Side-chain substitutions in a minibinder against a carboxymuconolactone decarboxylase family protein

The target is a carboxymuconolactone decarboxylase family protein from Oceanospirillales.

Target sequence: MLIKPADPARLPIWLRWFFIRQERTYGQMLQPALMWARKPSLFVLFASTWATLSRKKSPLAPSLRALVQVYVARLNWCEFCVDLNSLTLIQQAGGEDKLTELDNWQTSDSFTTNEKVALAWTKAMSETGCPVTPELRAELKEHFSDQQIMELTALISFQNMSARFNAALDLPAQGLCEMPKKAR

Starting binder sequence: NMSLVELWTMIADGLAPTADPDDVAELKRLVAELDEAEDADDYSDEANRLRVESLSLIIRIIDNQ

Here is the predicted structure of the unmutated complex.
């Protein structure tokens, strides 16, 4: 890591309670969250954005969100993001098959039409110099409501920001997903 | 997954020992009202107002620490 994350023992108590809960969930404290915790108000904005995007009443299915997040992580070479989001994806029905076949998503039978459209949107948004075409925009509107498009686009944008932050600071994978790295 | 209400409730509880007790009480009230508003209509203007007010208050308390 380029810089040291916040020391959990020196955090304000309200931040320590968050990391105690995170440790119960994942078996360890997550280094990217500790990095954001170096500035507590930025941490709150960051954590609140993830909580909003992943809320129970989200218009996007949890499996679709996890799939898009893994794909952004792979496209940005964020080893931590791949690790965390692969764990989330494999907890969904059919998630292991989707993770295994993600490199071949265009022709794979493991993905629905809606999932392939979302992956195409993700690729166009994430790759530098890849234009978002009128044809892709039209296809997106055929498969998703306006609210789904707004929140899908926000999710992809925010995951790209998070992945770039983690990759730039050299935040490592933490062994969260037990799937082989080749499959991830 | 920690919801927004769960996250902000935990923050309010953790701020209580060191923050202005009136601010903590107001934050807890706003977050409890948000919980009810989200159950009623997640996209309502009331839910959105409570989100903005709660978040603004959290940030103000933290930045004053």
């Amino acid at each position: 890591m380029l810089i040291k994350p916040a020391d959990p023992a020196r955090l304000p108590i309200w931040l320590r309670w968050f990391f105690i809960r995170q440790e119960r969930t994942y078996g360890q404290m997550l280094q990217p969250a500790l990095m954001w915790a170096r500035k507590p108000s930025l941490f709150v904005l960051f954590a609140s954005t993830w909580a909003t995007l992943s809320r129970k009443k989200s218009p996007l299915a949890p499996s679709l969100r996890a799939l898009v997040q893994v794909y952004v992580a792979r496209l940005n070479w964020c080893e931590f993001c791949v690790d965390l989001n692969s764990l989330t994806l494999i907890q969904q029905a059919g998630g292991e098959d989707k993770l295994t076949e993600l490199d071949n998503w265009q022709t794979s039978d493991s993905f629905t039409t809606n999932e392939k459209v979302a992956l195409a949107w993700t690729k166009a948004m994430s790759e530098t110099g890849c234009p978002v075409t009128p044809e892709l925009r039209a296809e997106l509107k055929e498969h998703f409501s306006d609210q789904q498009i707004m929140e899908l686009t926000a999710l992809i944008s925010f995951q790209n920001m998070s992945a770039r932050f983690n990759a730039a600071l050299d935040l490592p994978a933490q062994g969260l997903c037990e799937m082989p790295k080749k499959a991830r | 997954n920690m919801s927004l209400v769960e996250l902000w409730t935990m923050i309010a509880d953790g701020l209580a020992p060191t923050a202005d007790p009136d601010d903590v009480a107001e934050l807890k009230r706003l977050v409890a009202e948000l919980d009810e508003a989200e159950d009623a209509d997640d996209y309502s203007d009331e839910a959105n107002r409570l989100r903005v007010e709660s978040l603004s208050l959290i940030i103000r308390i933290i930045d004053n620490q």

All structures and binding effects described here are computed predictions, and none is an experimental measurement.

Following L4R/I62V, the binder's predicted affinity decreases relative to the starting design, which remains the running best. In the binder's first helix, L4 packs against target S48 and A51, whereas arginine gives up this packing for a hydrogen bond to target T52. In the third helix, V62 keeps the isoleucine's contacts with target W14 and P40 and adds S41. The lost leucine packing is a plausible cause, although the two substitutions are not separated.

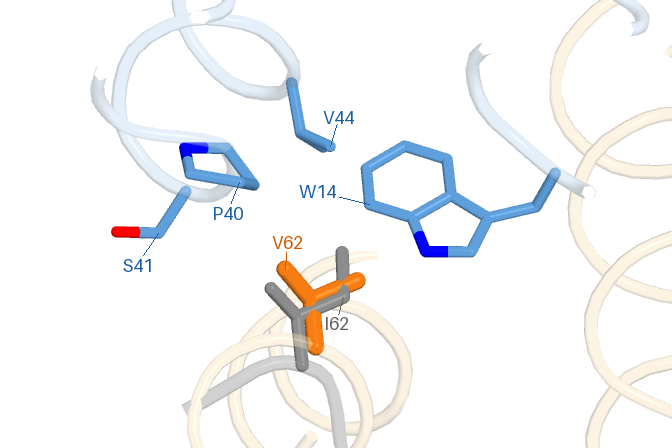
I62V beside target W14, P40, S41 and V44, with the old side chain in gray, the new one in orange and target residues in blue. Each close-up shows one of several predicted models, with close polar atoms joined by dashes; only those that persist from model to model count as bonds in the text.

In the modelled complex, the D42E/I62V variant is predicted to bind more favorably than the running best. Binder loop residue 42 keeps its salt bridge to target R55 and its packing on K57, and the longer glutamate also packs against R55. V62 again adds target S41, while binder D39 loses a backbone hydrogen bond to target K57. Either substitution could supply the gain, and both are carried forward in the new running best.

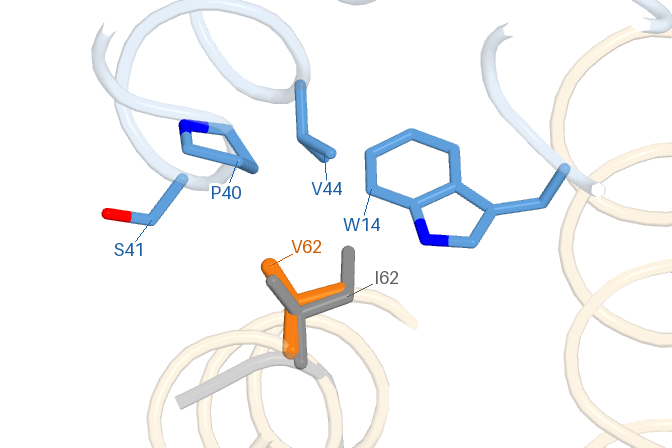
I62V with target W14, P40, S41 and V44.

Carrying D63N, the binder is predicted to attach less firmly. D63, near the end of the third helix, forms a salt bridge with target K39 and a hydrogen bond to target S41. Asparagine is similar in size and keeps the hydrogen bond, but it is neutral and loses the salt bridge. The charge therefore appears to matter, and D63 stays.

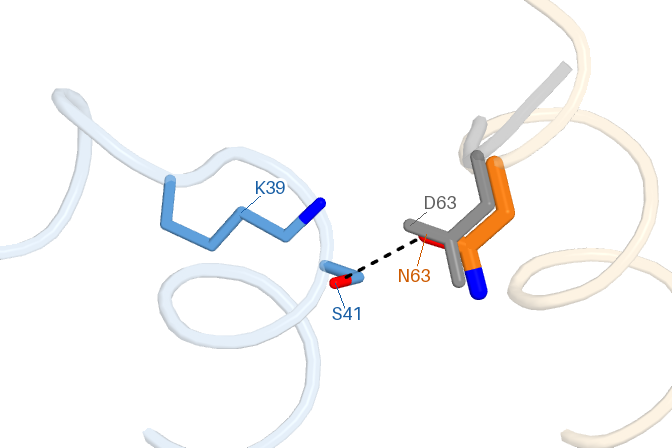
D63N with target K39 and S41.

If the binder undergoes D23E, its complex is expected to form about as readily. Neither acid makes a steady target contact from this position in the second helix, so the extra methylene has little to act on. The running best is unchanged.

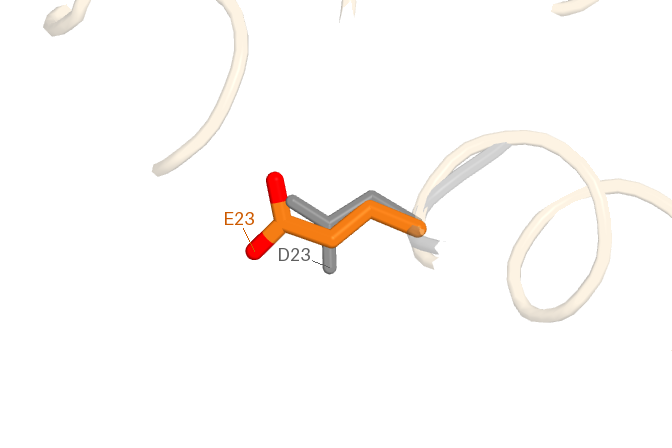
D23E, with no target residue near enough to be drawn.

The L7A/D39E variant shows much poorer predicted binding and is set aside. In the running best, L7 of the first helix packs against target F18, A47 and S48, while D39 of the second only grazes target K57. The variant cannot be placed on the target with confidence, so its contacts are unknown. Cutting leucine back to a methyl group probably empties a hydrophobic contact, but D39E may also contribute.

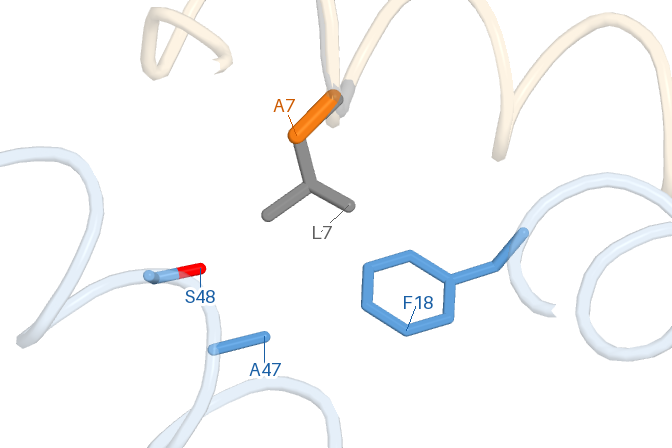
L7A with target F18, A47 and S48, the variant being superimposed on the earlier design's pose.

Of the running best and the L55I variant, neither is predicted to be clearly the better binder. Both isomers pack against target L45 from the binder's third helix, suggesting that this hydrophobic contact tolerates a change in branching. L55 is retained.

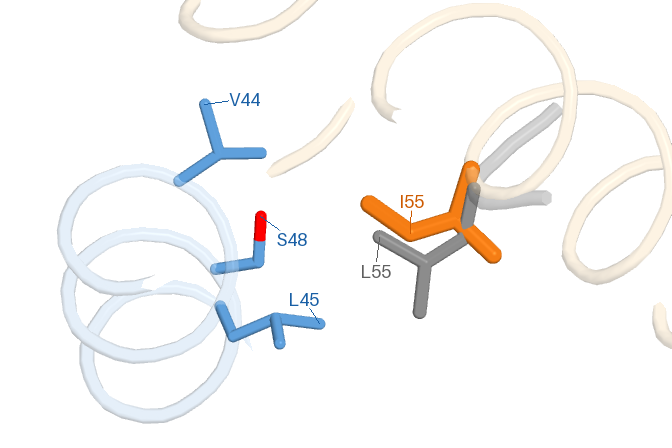
L55I with target V44, L45 and S48.

Following D63E, predicted affinity is roughly maintained. Glutamate preserves the salt bridge to target K39 and the hydrogen bond to S41, and it adds packing on S41 without evident benefit. Taken with D63N, this suggests that charge counts for more than length here. The running best keeps its aspartate.

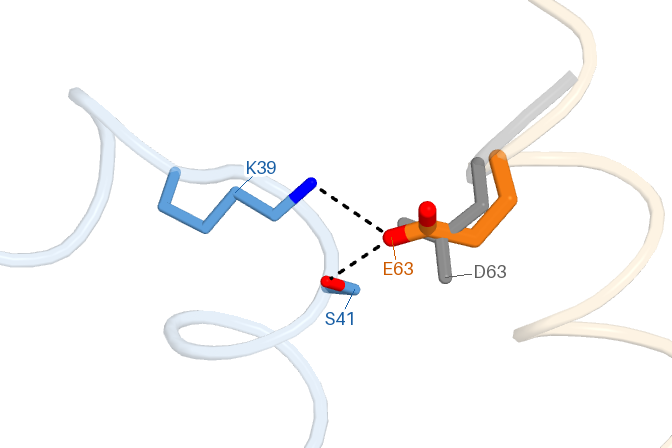
D63E with target K39 and S41.

In the modelled complex, the D13E/E42R variant is predicted to bind far less favorably than the running best. D13 in the first helix packs against target W17, which E13 hardly reaches. At binder position 42, arginine replaces the salt bridge to target R55 with a close approach of like charges, and binder E38 loses its backbone hydrogen bond to target K57. Repulsion at this basic target loop is the likeliest explanation, though D13E may share responsibility. Neither substitution is kept.

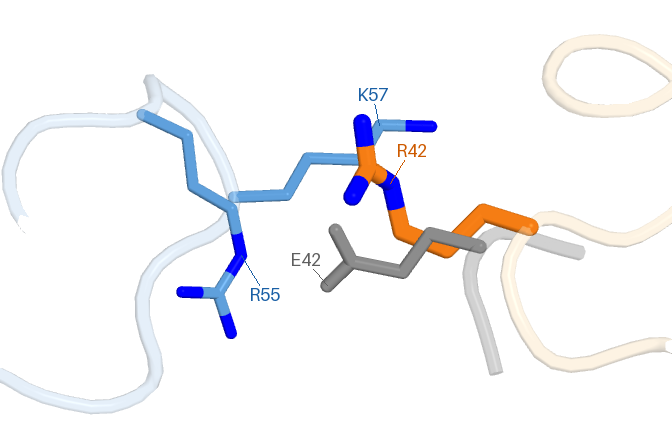
E42R with target R55 and K57.

Carrying L4S/L7N, the binder is expected to attach much less firmly, and the running best stands. The two leucines lie on one face of the first helix and together cover target F18, A47, S48 and A51. With serine and asparagine in their place, no reliable binding arrangement emerges. Small polar side chains probably cannot cover this largely nonpolar surface, though the share due to each is unknown.

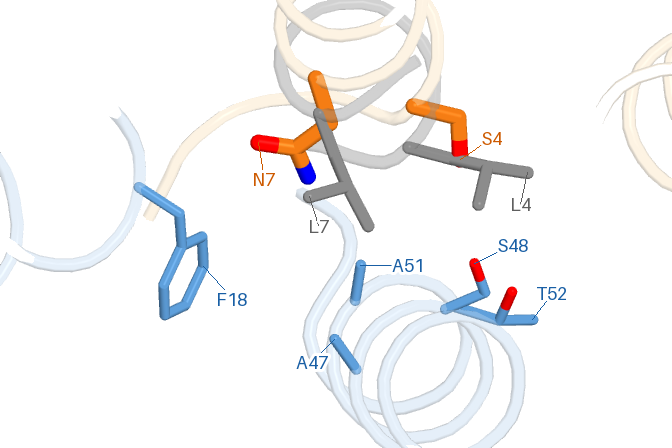
L4S and L7N with target F18, A47, S48, A51 and T52.

If the binder undergoes V52A, its complex is predicted to form more readily, and this variant becomes the running best. Neither valine nor alanine makes a steady target contact from this site in the third helix. Elsewhere, binder M10 stops packing on target R21, so the contacts do not explain the gain. Alanine favors helices more than valine does and may help the binder hold its shape, but this is conjecture.

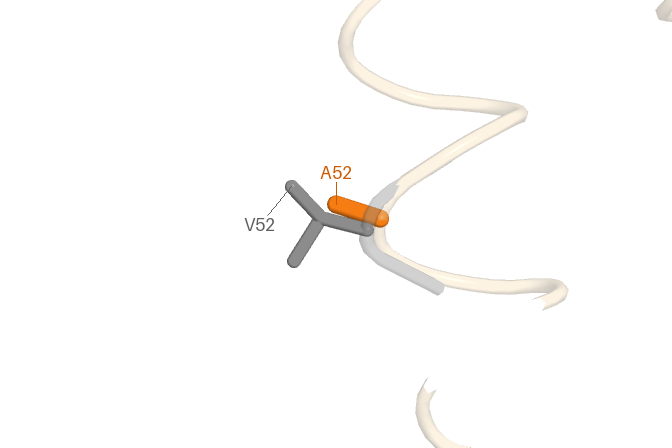
V52A, with no target residue within drawing range.

The L7Q variant shows poorer predicted binding. Glutamine still packs against target F18 and A47, and binder I11 even gains contacts with target F18 and V44. The likely cost is a polar amide on a nonpolar surface, where it sheds water without finding a hydrogen-bond partner. This single substitution supports the reading of L7A/D39E and L4S/L7N that position 7 prefers a sizeable hydrophobic side chain. L7 stays.

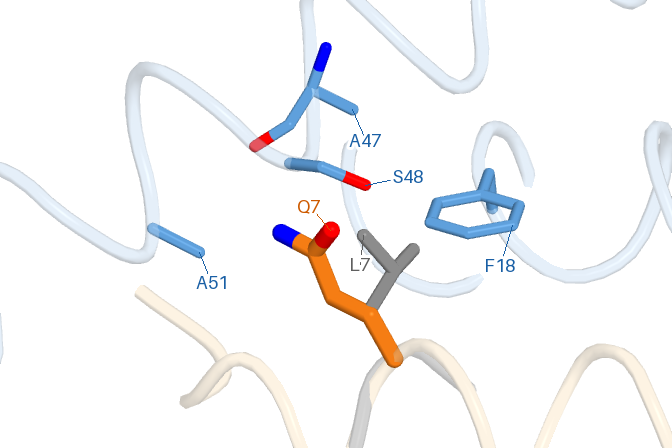
L7Q with target F18, A47, S48 and A51.

Between the running best and the N1Q variant, the predictions favor neither. At the binder's N-terminus, asparagine brushes target Y26 and glutamine brushes target S54 instead. Such glancing contacts probably contribute little, and N1 is retained.

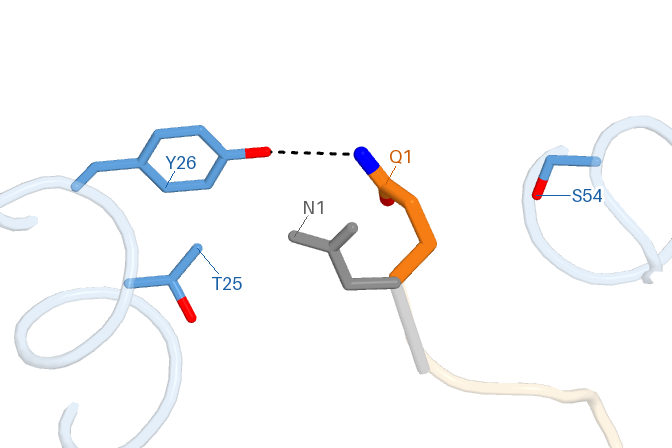
N1Q with target T25, Y26 and S54.

Following E6D, predicted affinity stays about level with that of the running best. E6 in the first helix forms a salt bridge with target R21, whereas the shorter aspartate makes no steady contact. Unlike the bridge to target K39, this one seems dispensable, perhaps because water competes well for the charges. The substitution is not adopted.

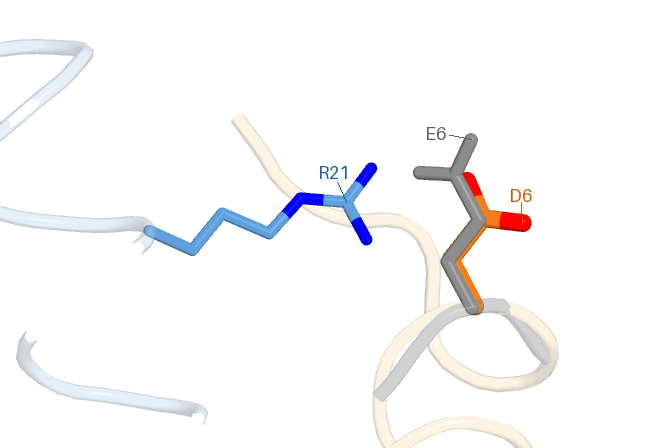
E6D with target R21.

In the modelled complex, the Y43H variant is expected to bind about as favorably as the running best. Binder loop residue Y43 makes a hydrogen bond to target R55, while the smaller histidine only skims that residue. The bond appears to add little, possibly because binder E42 already engages R55. The running best keeps Y43.

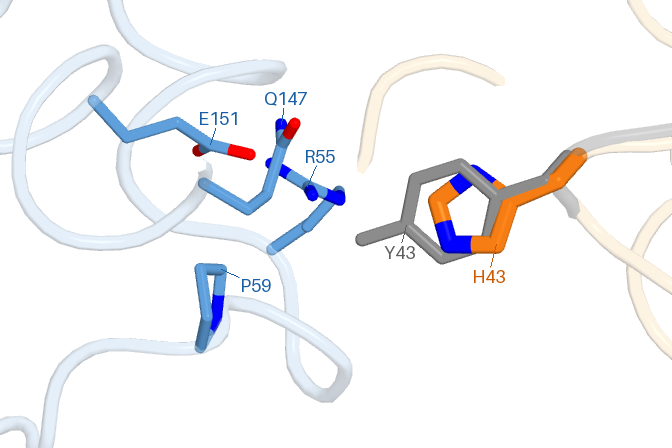
Y43H with target R55, P59, Q147 and E151.

Carrying L4F/I59V, the binder is predicted to attach far less firmly. Phenylalanine makes only marginal contact with target S48, A51 and T52, in place of leucine's packing on S48 and A51. In the third helix, I59 spans target S41, V44 and L45, but valine retains only L45. Binder W8 loses its hydrogen bond to target S48 and gains packing on V44, and binder Y43 gains a hydrogen bond to the backbone of target K57 as binder E38 loses its backbone bond to that residue. A poorly fitting ring and a shortened side chain may both disturb the interface, and neither is kept.

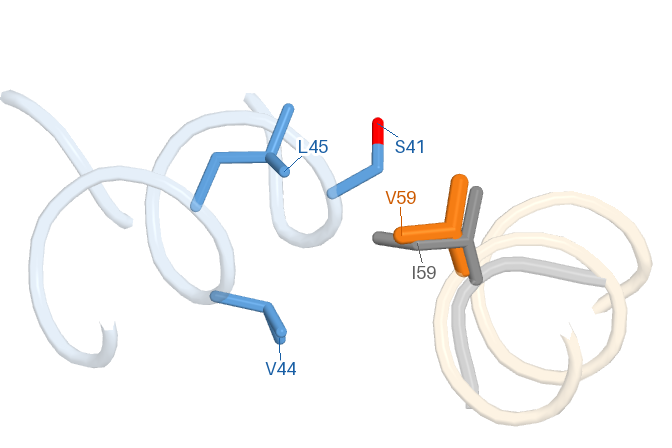
I59V with target S41, V44 and L45.

The best design overall is the starting binder with D42E/V52A/I62V. It is predicted to bind far better than the start, with a confidently modelled interface.

Final binder sequence: NMSLVELWTMIADGLAPTADPDDVAELKRLVAELDEAEDADEYSDEANRLRAESLSLIIRIVDNQ

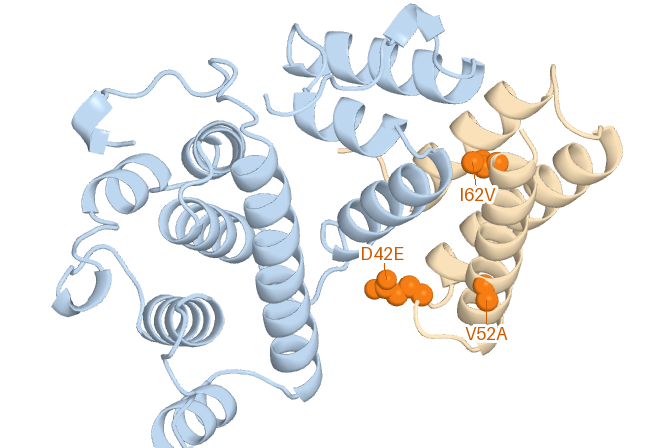
The whole final complex, with the target in pale blue, the binder in pale orange and the side chains that differ from the start as orange spheres.

Against this target, the predictions favor hydrophobic side chains of well-matched size on the binder's first and third helices. The clearest case is leucine at position 7, against target F18 and A47. L4 on target S48 and A51, and I59 on target S41, V44 and L45, also look worth keeping, although they were changed only alongside other residues. Position 55 accepts leucine or isoleucine against target L45, and valine serves at 62 against target W14 and P40. Binder W8, M10, I11, L15 and I58 extend the interface over target S48, W17, F18, W14 and V44, but their preferences are untested.

Around this surface, the predictions favor an acid of either length at binder position 63, facing target K39, and glutamate at 42, facing target R55 and K57. Alanine is preferred to valine at binder position 52, away from the interface, while positions 1, 6, 23 and 43 tolerate the substitutions tried. The changes to avoid are polar or undersized side chains in the hydrophobic contacts, loss of the charge at 63 and, judging from paired substitutions, a bulky or charged residue at 4 or a positive charge beside target R55.